Researcher: The target is protein-disulfide isomerase from Rhodospirillales: MVNRPHLVYFADPMCSWCWGFAPVIKAIRAEFADRLPIRLVLGGLRPGTTKPMDGAAKAGMRSHWDHVHTASGQMFDHKFFDRPVFIYDTEPACRAVVLARRDSMDLALDMLDAVHHAFYAENQDVTSTAVLAKIYASIDGDEAMFRNIFSDPELIAETRQDFYISQQTGVTGFPTLIAGTGADAAFSLVTQGYQGPQKILPALTTWWQRTEAEAVSP

The starting minibinder is: LLKGKDFFLDDKEQKFKEESDKLMKKLRKKLKEEGIDDMDIDFIVDDVRYKLYKENGMDSYPASI

Predicted structure:
Amino acid sequence: MVNRPHLVYFADPMCSWCWGFAPVIKAIRAEFADRLPIRLVLGGLRPGTTKPMDGAAKAGMRSHWDHVHTASGQMFDHKFFDRPVFIYDTEPACRAVVLARRDSMDLALDMLDAVHHAFYAENQDVTSTAVLAKIYASIDGDEAMFRNIFSDPELIAETRQDFYISQQTGVTGFPTLIAGTGADAAFSLVTQGYQGPQKILPALTTWWQRTEAEAVSP
Amino acid sequence: LLKGKDFFLDDKEQKFKEESDKLMKKLRKKLKEEGIDDMDIDFIVDDVRYKLYKENGMDSYPASI
């Protein structure tokens, strides 16, 4: 339990609206830094999927990516849809971010952003351990250690615990951002879904200032 | 644990969101009963929800599956 104002960000590395939301998270981190720390929880959009995408799923996803681009400006490499077979299993990328979290929450957030970019902007297969290891190295992670522990049962269990926390919190989709004062166990819903930085940053600033004023006032 | 409406939805928008969520749950159930694959269901539901939000002038975008 965090005893001060903080955010909890429920996200998935292979969620397109989370890619759209990545600049907002970056802006929050830049504006608030340690004054409003972010706890990242990996939601598990569709972990353990084994069935390849069919043509209907690809068409739906392409339309979905266009909506995210229009709203957020984030770029997508549509050559993804030329892949003849792709199994959209979101667990390995989630696990990679949880592995980074063992080092620090800042590294977890950096890893989330790097995986988003690799998948959506660069058409890299982020379900592949080898690809994820290289991404981890690109943010100054220890690639050999990553490869050595990625299959550890304790890491897999920690990742599944994140999925459970998301479900028990009542999160029904991603991105979801909630704010806690630290004075109790209650959280305010900042957004359930995409909102741009022009709305999020001022609203969080107002909430943060009010929350800090109440904490100082006896 | 979660309380209240999100920072950006007024009371009308919050009611719309709640009714939309109920409708999507029903649609999801119907598609599953028809034997449609889970991933196809996810994209159908998201597309319908996105269109409903747009048609009703919502400022926000719904959370993705």

Modeller: Nothing here is measured; all structures and effects on binding are model predictions.

Researcher: Binder Asp6 touches target Leu189 and Thr191, while Phe7 meets target Leu189, Val190 and Trp207. Would p.Asp6Glu/p.Phe7Met tighten or loosen the grip?

Modeller: Tighten it, by prediction, so this becomes the working design. Glu6 hydrogen-bonds to target Thr191 and the Gln192 backbone; Met7 lies against Val190, Ala203 and Trp207. Glutamate's longer reach may help, though either change could be responsible.

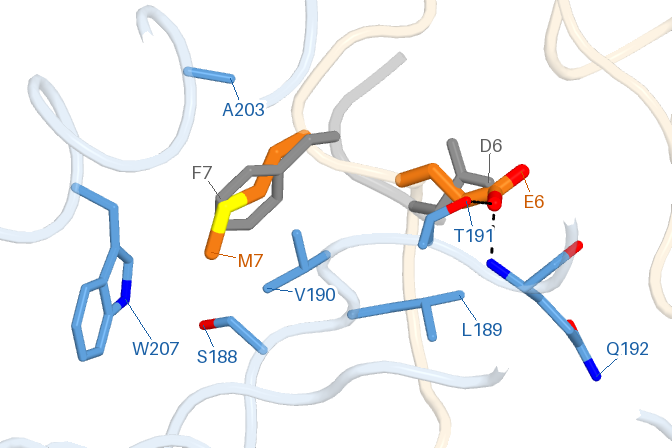
The changes p.Asp6Glu/p.Phe7Met, old side chains gray and new orange, with target residues including Thr191, Gln192 and Trp207 in blue. These views use one predicted model apiece and draw its polar contacts as dashes; the discussion ignores those that don't recur across predictions.

Researcher: Binder Glu6 has those bonds, and Asp40 bonds to the target's Ala57 backbone near like-charged Asp54. What's p.Glu6Arg/p.Asp40Glu likely to do to binding?

Modeller: Diminish it, in the model, relative to the working design. Arg6 retains only target Leu189, while Glu40 touches Ala56 but remains near Asp54. The pair seems to sacrifice hydrogen bonds without relieving repulsion.

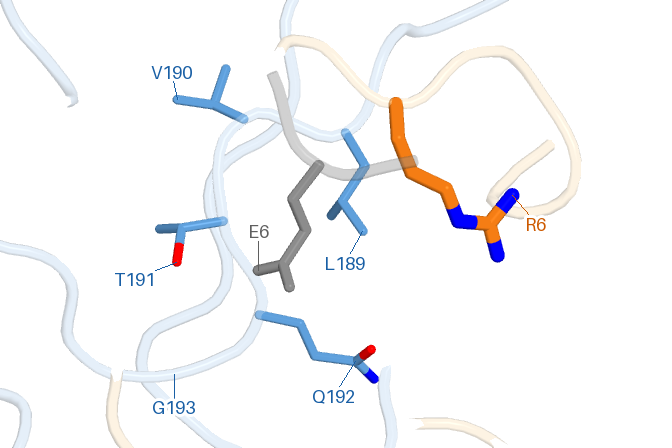
The change p.Glu6Arg beside target Leu189, Thr191 and Gln192.

Researcher: Binder Gly4 grazes target Leu189, which Glu6 also contacts. Assume p.Gly4Leu/p.Glu6Leu is introduced. Is binding predicted to drop?

Modeller: Yes, predicted to drop. Both leucines contact target Leu189, and Leu4 adds Ile178, but that greasy contact apparently cannot replace glutamate's polar bonds.

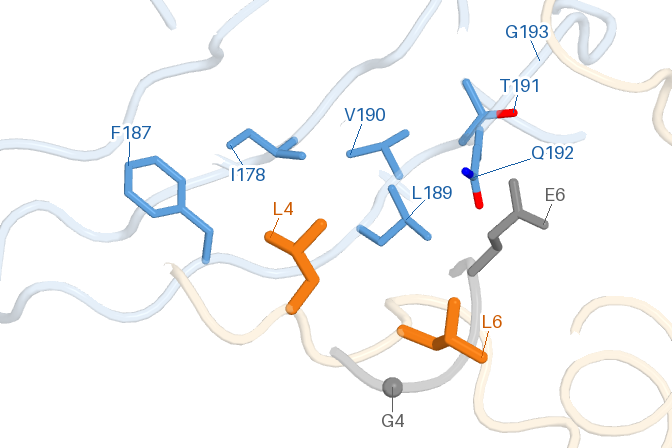
The changes p.Gly4Leu/p.Glu6Leu near target Ile178 and Leu189.

Researcher: Binder Phe8 rests against target Thr191, Gln195, Lys199 and Ile200, and Phe43 against Gly60, Met61 and His64. Up, down, or flat: binding after p.Phe8Thr/p.Phe43Asn?

Modeller: Far down, as predicted. The binder cannot be placed reliably, so there are no contacts to interpret. Losing either aromatic ring, or both, might be responsible.

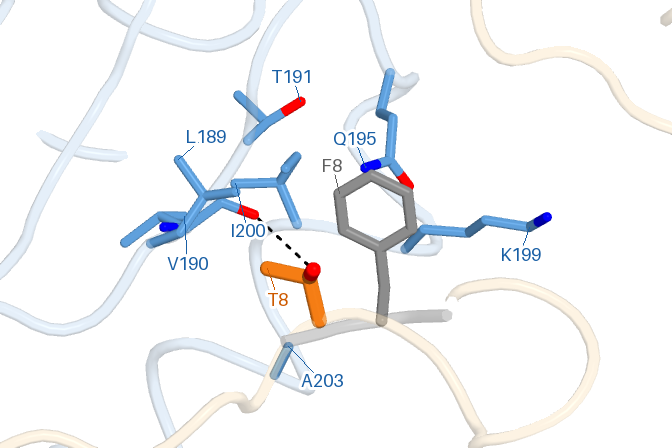
The site of p.Phe8Thr, with target Gln195, Lys199 and Ile200.

Researcher: Binder Lys5 skims target Leu189, Asp37 forms a salt bridge with target Lys51, and Phe43 covers the target helix at Gly60. Judge p.Lys5Thr/p.Asp37Leu/p.Phe43Tyr: does binding drop?

Modeller: Yes, modelled binding drops. Thr5 and Tyr43 keep their predecessors' neighbours, but Leu37 cannot pair charges, and binder Glu6 loses some contacts. The missing salt bridge is one plausible cost.

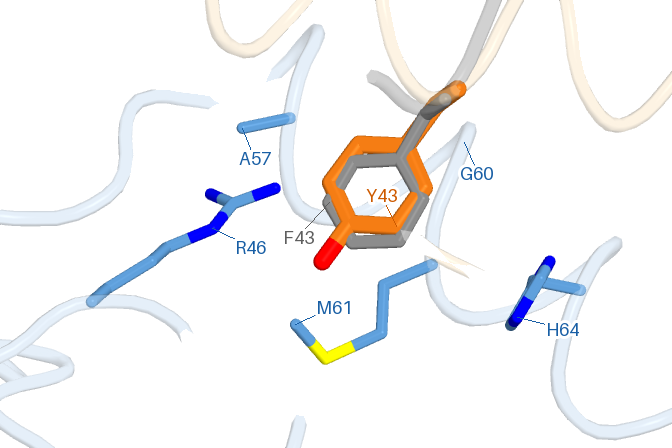
The change p.Phe43Tyr against target Gly60, Met61 and His64.

Researcher: Binder Lys17 and Asp40 bond to the target backbone at Gln192 and Ala57, respectively, and Phe43 lies on its helical patch. Does p.Lys17Glu/p.Asp40His/p.Phe43Met leave affinity intact?

Modeller: No, computed affinity drops. His40 gains a hydrogen bond to target Asp54, but Glu17 disengages and Met43 holds only target Met61. Those losses may outweigh the gain.

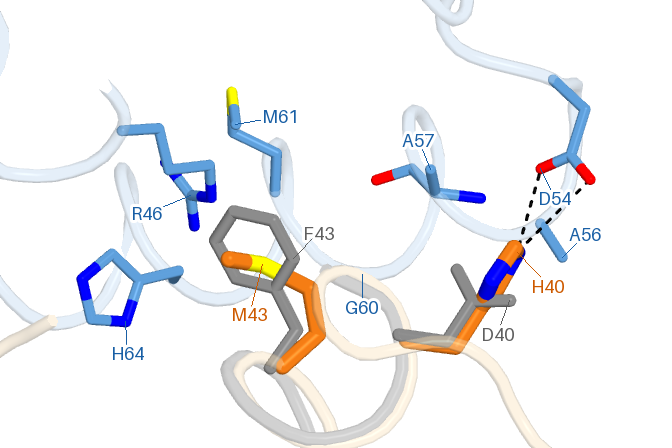
The changes p.Asp40His/p.Phe43Met near target Asp54, Ala57 and Met61.

Researcher: Binder Glu6 and Lys17 both bond to the target's Gln192 backbone. Would p.Glu6Asp/p.Lys17Tyr tighten or loosen the grip?

Modeller: Loosen it, the model predicts. Asp6 preserves that bond but loses the one to target Thr191, and Tyr17 finds no lasting partner. A thinner polar network may explain it.

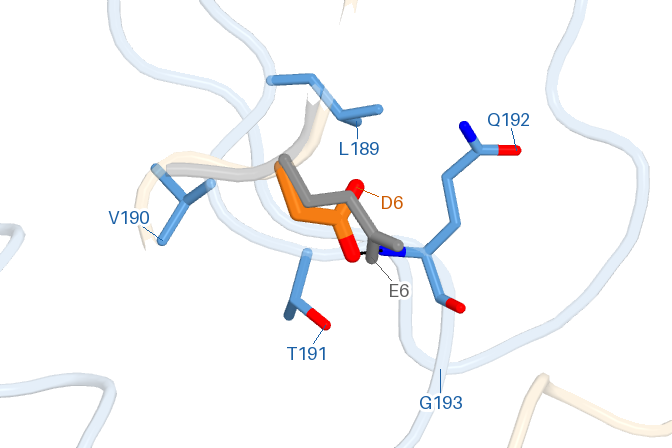
The change p.Glu6Asp beside target Thr191 and Gln192.

Researcher: Binder Lys5 only brushes target Leu189, and Asp46 leans on target His64. What's p.Lys5Glu/p.Asp46Asn likely to do to binding?

Modeller: It's expected to diminish it. Both positions keep their contacts, which leaves the result unexplained, although each change alters charge.

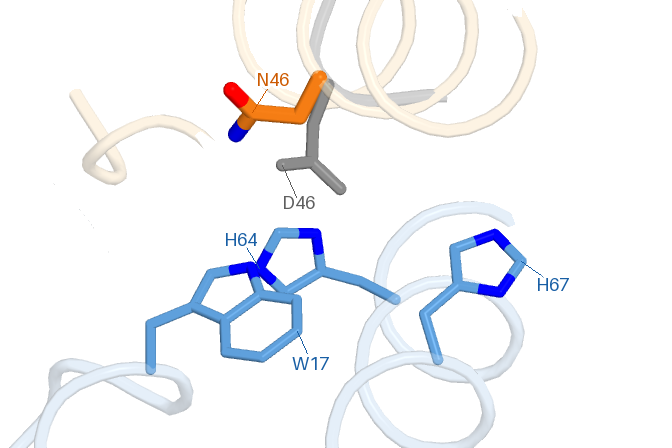
The change p.Asp46Asn near target Trp17, His64 and His67.

Researcher: Binder Glu6 bonds to target Thr191 and Gln192, Met7 contacts Val190, Ala203 and Trp207, and Tyr50 touches His67. Assume p.Glu6Asp/p.Met7Leu/p.Tyr50Glu is introduced. Is binding predicted to drop?

Modeller: Yes, predicted to drop sharply. Asp6 loses those bonds, and Leu7 misses target Ala203. Glu50 bonds to target His67, but binder Asp47 stops doing so. Losses at separate patches probably add up.

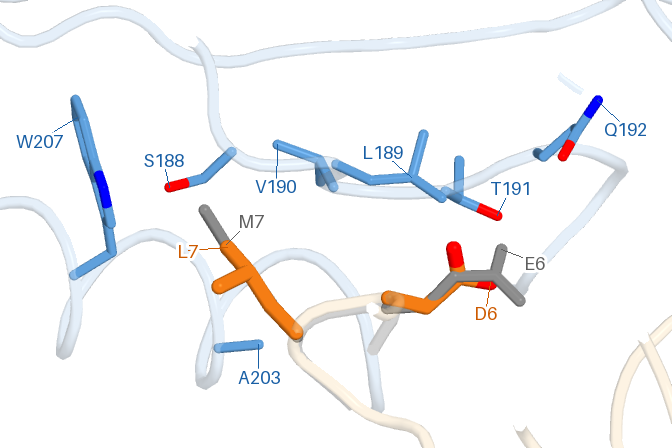
The changes p.Glu6Asp/p.Met7Leu with target Val190, Thr191 and Trp207.

Researcher: Binder Glu6 and Phe8 both touch target Thr191, and Asp46 meets His64. Up, down, or flat: binding after p.Glu6Arg/p.Phe8Met/p.Asp46Gly?

Modeller: Down, in the prediction. Arg6 and Met8 now pair backbones with target Leu189, and Met8 displaces binder Met7 from target Val190 and Trp207. Gly46 scarcely reaches His64. The loop appears to slip into a poorer alignment.

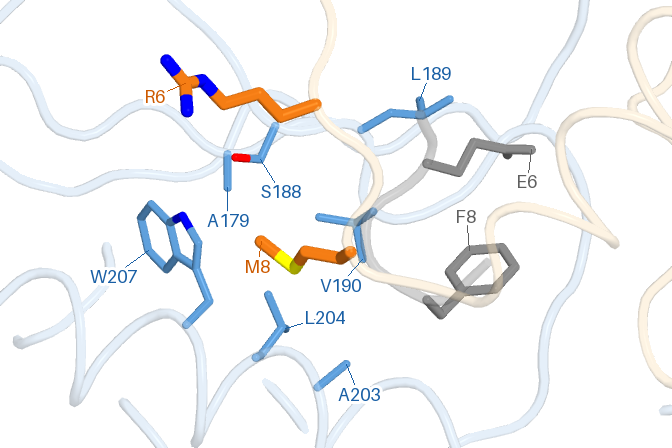
The changes p.Glu6Arg/p.Phe8Met, with the old binder overlaid on the new pose, near target Leu189, Val190 and Trp207.

Researcher: Binder Leu2 nestles among target Thr169, Gly170, Val171 and Ile178; Glu13 forms a salt bridge with target Lys199. Judge p.Leu2Phe/p.Glu13Leu: does binding drop?

Modeller: Yes, predicted binding drops. Phe2 trades target Gly170 and Val171 for Phe187 and Leu189, while Leu13 makes no stable contact. Either the shifted fit or the lost charge pair could matter.

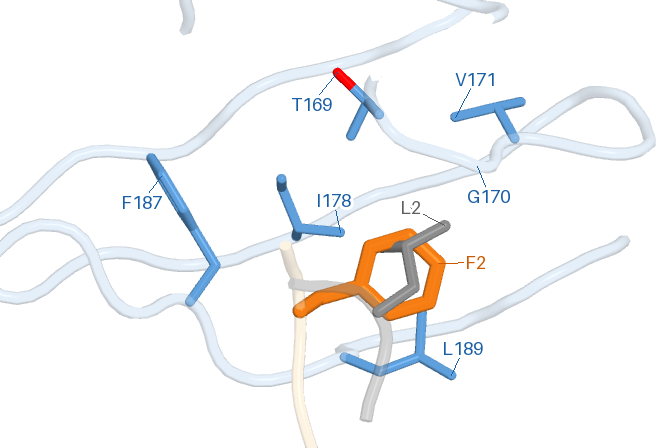
The change p.Leu2Phe among target Thr169, Ile178 and Phe187.

Researcher: With binder Glu6 bonded to target Thr191 and Gln192, and Phe43 on Gly60, Met61 and His64, does p.Glu6Tyr/p.Phe43Trp leave affinity intact?

Modeller: No, modelled affinity falls. Tyr6 loses the Thr191 bond, and Trp43 leaves target Met61 and His64 for Ala56 and Ala57. The larger ring may fit this helix less well.

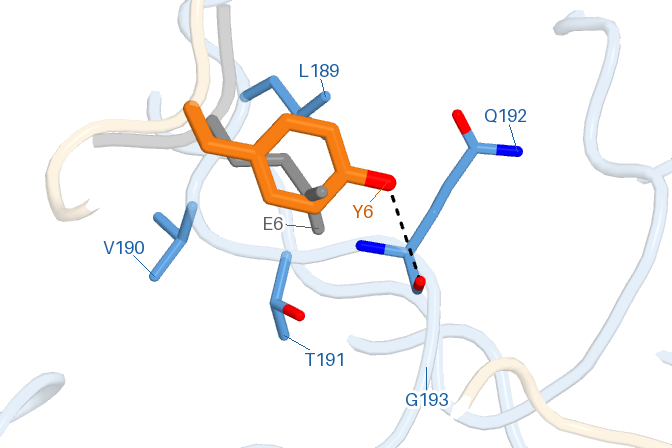
The change p.Glu6Tyr beside target Leu189, Thr191 and Gln192.

Researcher: Binder Glu6 and Met7 lie along the target strand from Leu189 to Gln192. Would p.Glu6His/p.Met7Phe tighten or loosen the grip?

Modeller: Loosen it, by prediction. Phe7 adds target Ser188 and Leu204, but His6 keeps only Leu189. Again, extra packing seems not to compensate for glutamate's bonds.

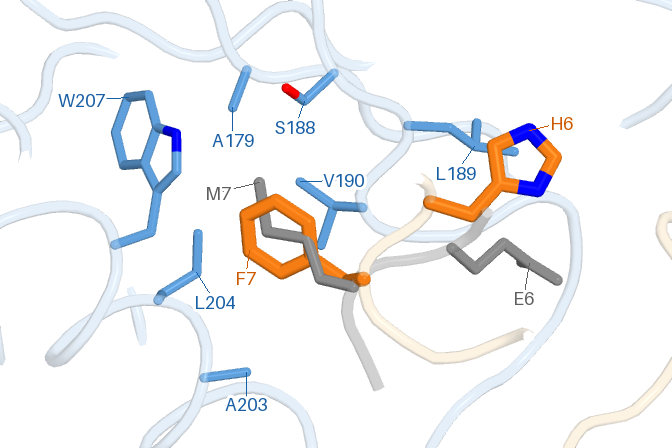
The changes p.Glu6His/p.Met7Phe near target Leu189, Leu204 and Trp207.

Researcher: Binder Tyr61 contacts target Trp17 and Ala71 and pairs backbones with Tyr194; Ser64 pairs likewise with target Phe174. What's p.Tyr61Lys/p.Ser64Glu likely to do to binding?

Modeller: Diminish it, the model says. Glu64 adds target Cys15 and Leu45 contacts and bonds to Ser16, but Lys61 is nearly detached. Losing the Tyr194 backbone bond is a plausible cause.

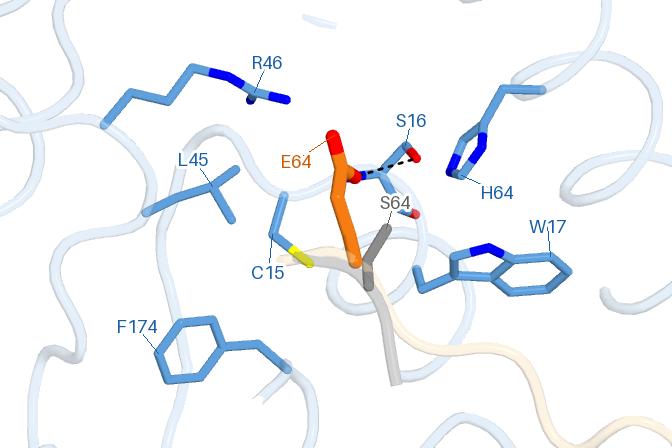
The change p.Ser64Glu with target Cys15, Ser16, Leu45 and Phe174.

Researcher: Binder Leu2 occupies the patch around target Val171, while Lys17 and Asp47 bond to target Gln192 and His67, respectively. Assume p.Leu2Met/p.Lys17Tyr/p.Asp47Thr is introduced. Is binding predicted to drop?

Modeller: Yes, predicted to drop. Met2 retains only target Gly170 and Ile178, Tyr17 and Thr47 disengage, and binder Ser64 loses its backbone bond to target Phe174. The cost may be spread across these sites.

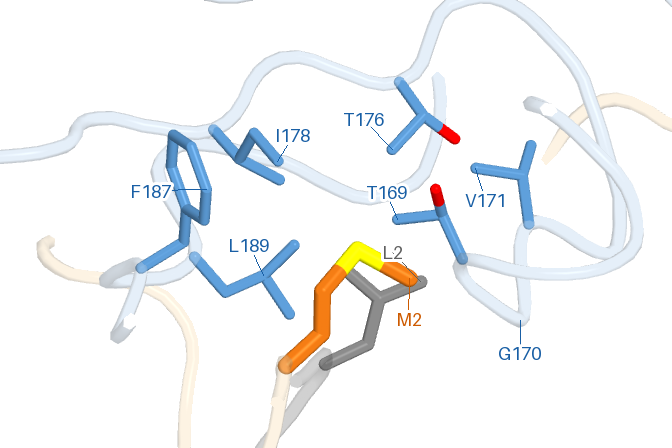
The change p.Leu2Met near target Gly170, Val171 and Ile178.

Researcher: Binder Phe8 contacts target Thr191, Gln195, Lys199 and Ile200, and Ile65 touches target Thr172. Up, down, or flat: binding after p.Phe8Thr/p.Ile65Val?

Modeller: Up, in the model, and both changes join the working design. Thr8 hydrogen-bonds to target Gln195 and keeps Lys199 and Ile200; Val65 makes only glancing contact. A small hydroxyl side chain may suit this partly polar site, although binder Glu6 loses its Thr191 bond. This also points to Asn43 as the likelier problem when it accompanies Thr8.

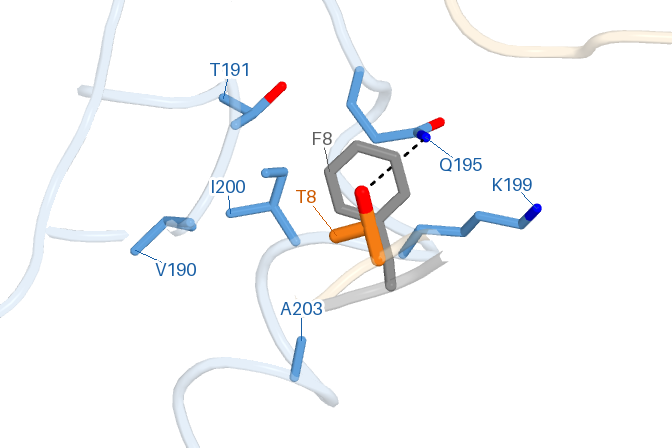
The change p.Phe8Thr beside target Gln195, Lys199 and Ile200.

Researcher: Binder Asp40 sits near target Asp54, Arg49 has no regular partner, and Tyr61 touches target Trp17, Ala71 and Tyr194. Judge p.Asp40Asn/p.Arg49Gln/p.Tyr61Ala: does binding drop?

Modeller: No, predicted binding climbs, and all three changes are kept. Asn40 bonds to target Asp54 while retaining the Ala57 backbone bond, plausibly turning repulsion into attraction. Gln49 stays unengaged. Ala61 preserves the Trp17 contact and Tyr194 backbone bond, suggesting the ring is dispensable. Binder Glu13 loses its salt bridge and Lys17 its hydrogen bond, so neither looks essential. No single change can take the credit.

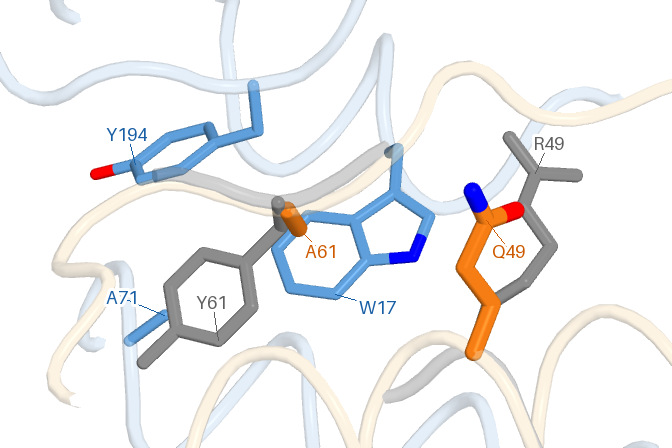
The changes p.Arg49Gln/p.Tyr61Ala with target Trp17, Ala71 and Tyr194.

Researcher: Which design is best overall?

Modeller: This working design, carrying p.Asp6Glu/p.Phe7Met/p.Phe8Thr/p.Asp40Asn/p.Arg49Gln/p.Tyr61Ala/p.Ile65Val. It has a confidently modelled interface and is predicted to bind far better than the start: LLKGKEMTLDDKEQKFKEESDKLMKKLRKKLKEEGIDDMNIDFIVDDVQYKLYKENGMDSAPASV

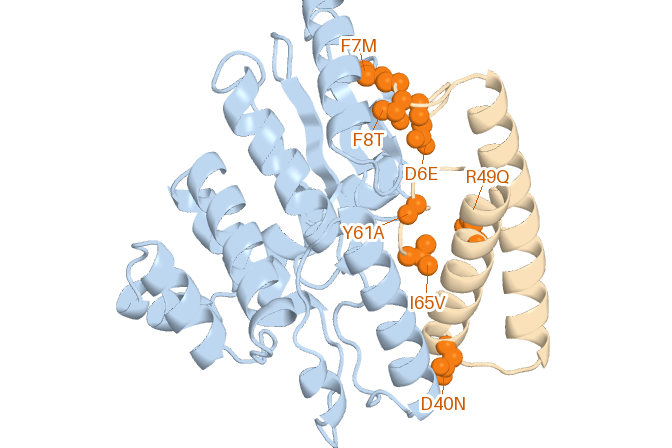
The final complex, target pale blue and binder pale orange, with side chains that differ from the start as orange spheres.

Researcher: What does this target want from a binder?

Modeller: In the binder's opening loop, the predictions favor leucine at 2 against target Val171 and Ile178, glutamate at 6 reaching the Gln192 backbone, methionine at 7 against Val190 and Trp207, and threonine at 8 bonding to Gln195.

Around the binder's second helix, they favor a neutral amide at 40 beside target Asp54 and phenylalanine at 43 across Gly60, Met61 and His64. Binder Asp37 and Asp42 pair with target Lys51 and Arg46, while binder Met39 and Tyr50 supply packing, though no step varies 39 or 42. Binder positions 7, 61 and 64 make backbone bonds to target Leu189, Tyr194 and Phe174, and alanine appears sufficient at 61.

Because every step combines changes, these preferences are inferences. The predictions argue against replacing binder Glu6 or Phe43, leaving an acid at 40 beside target Asp54, or adding side-chain contacts at the expense of backbone pairing.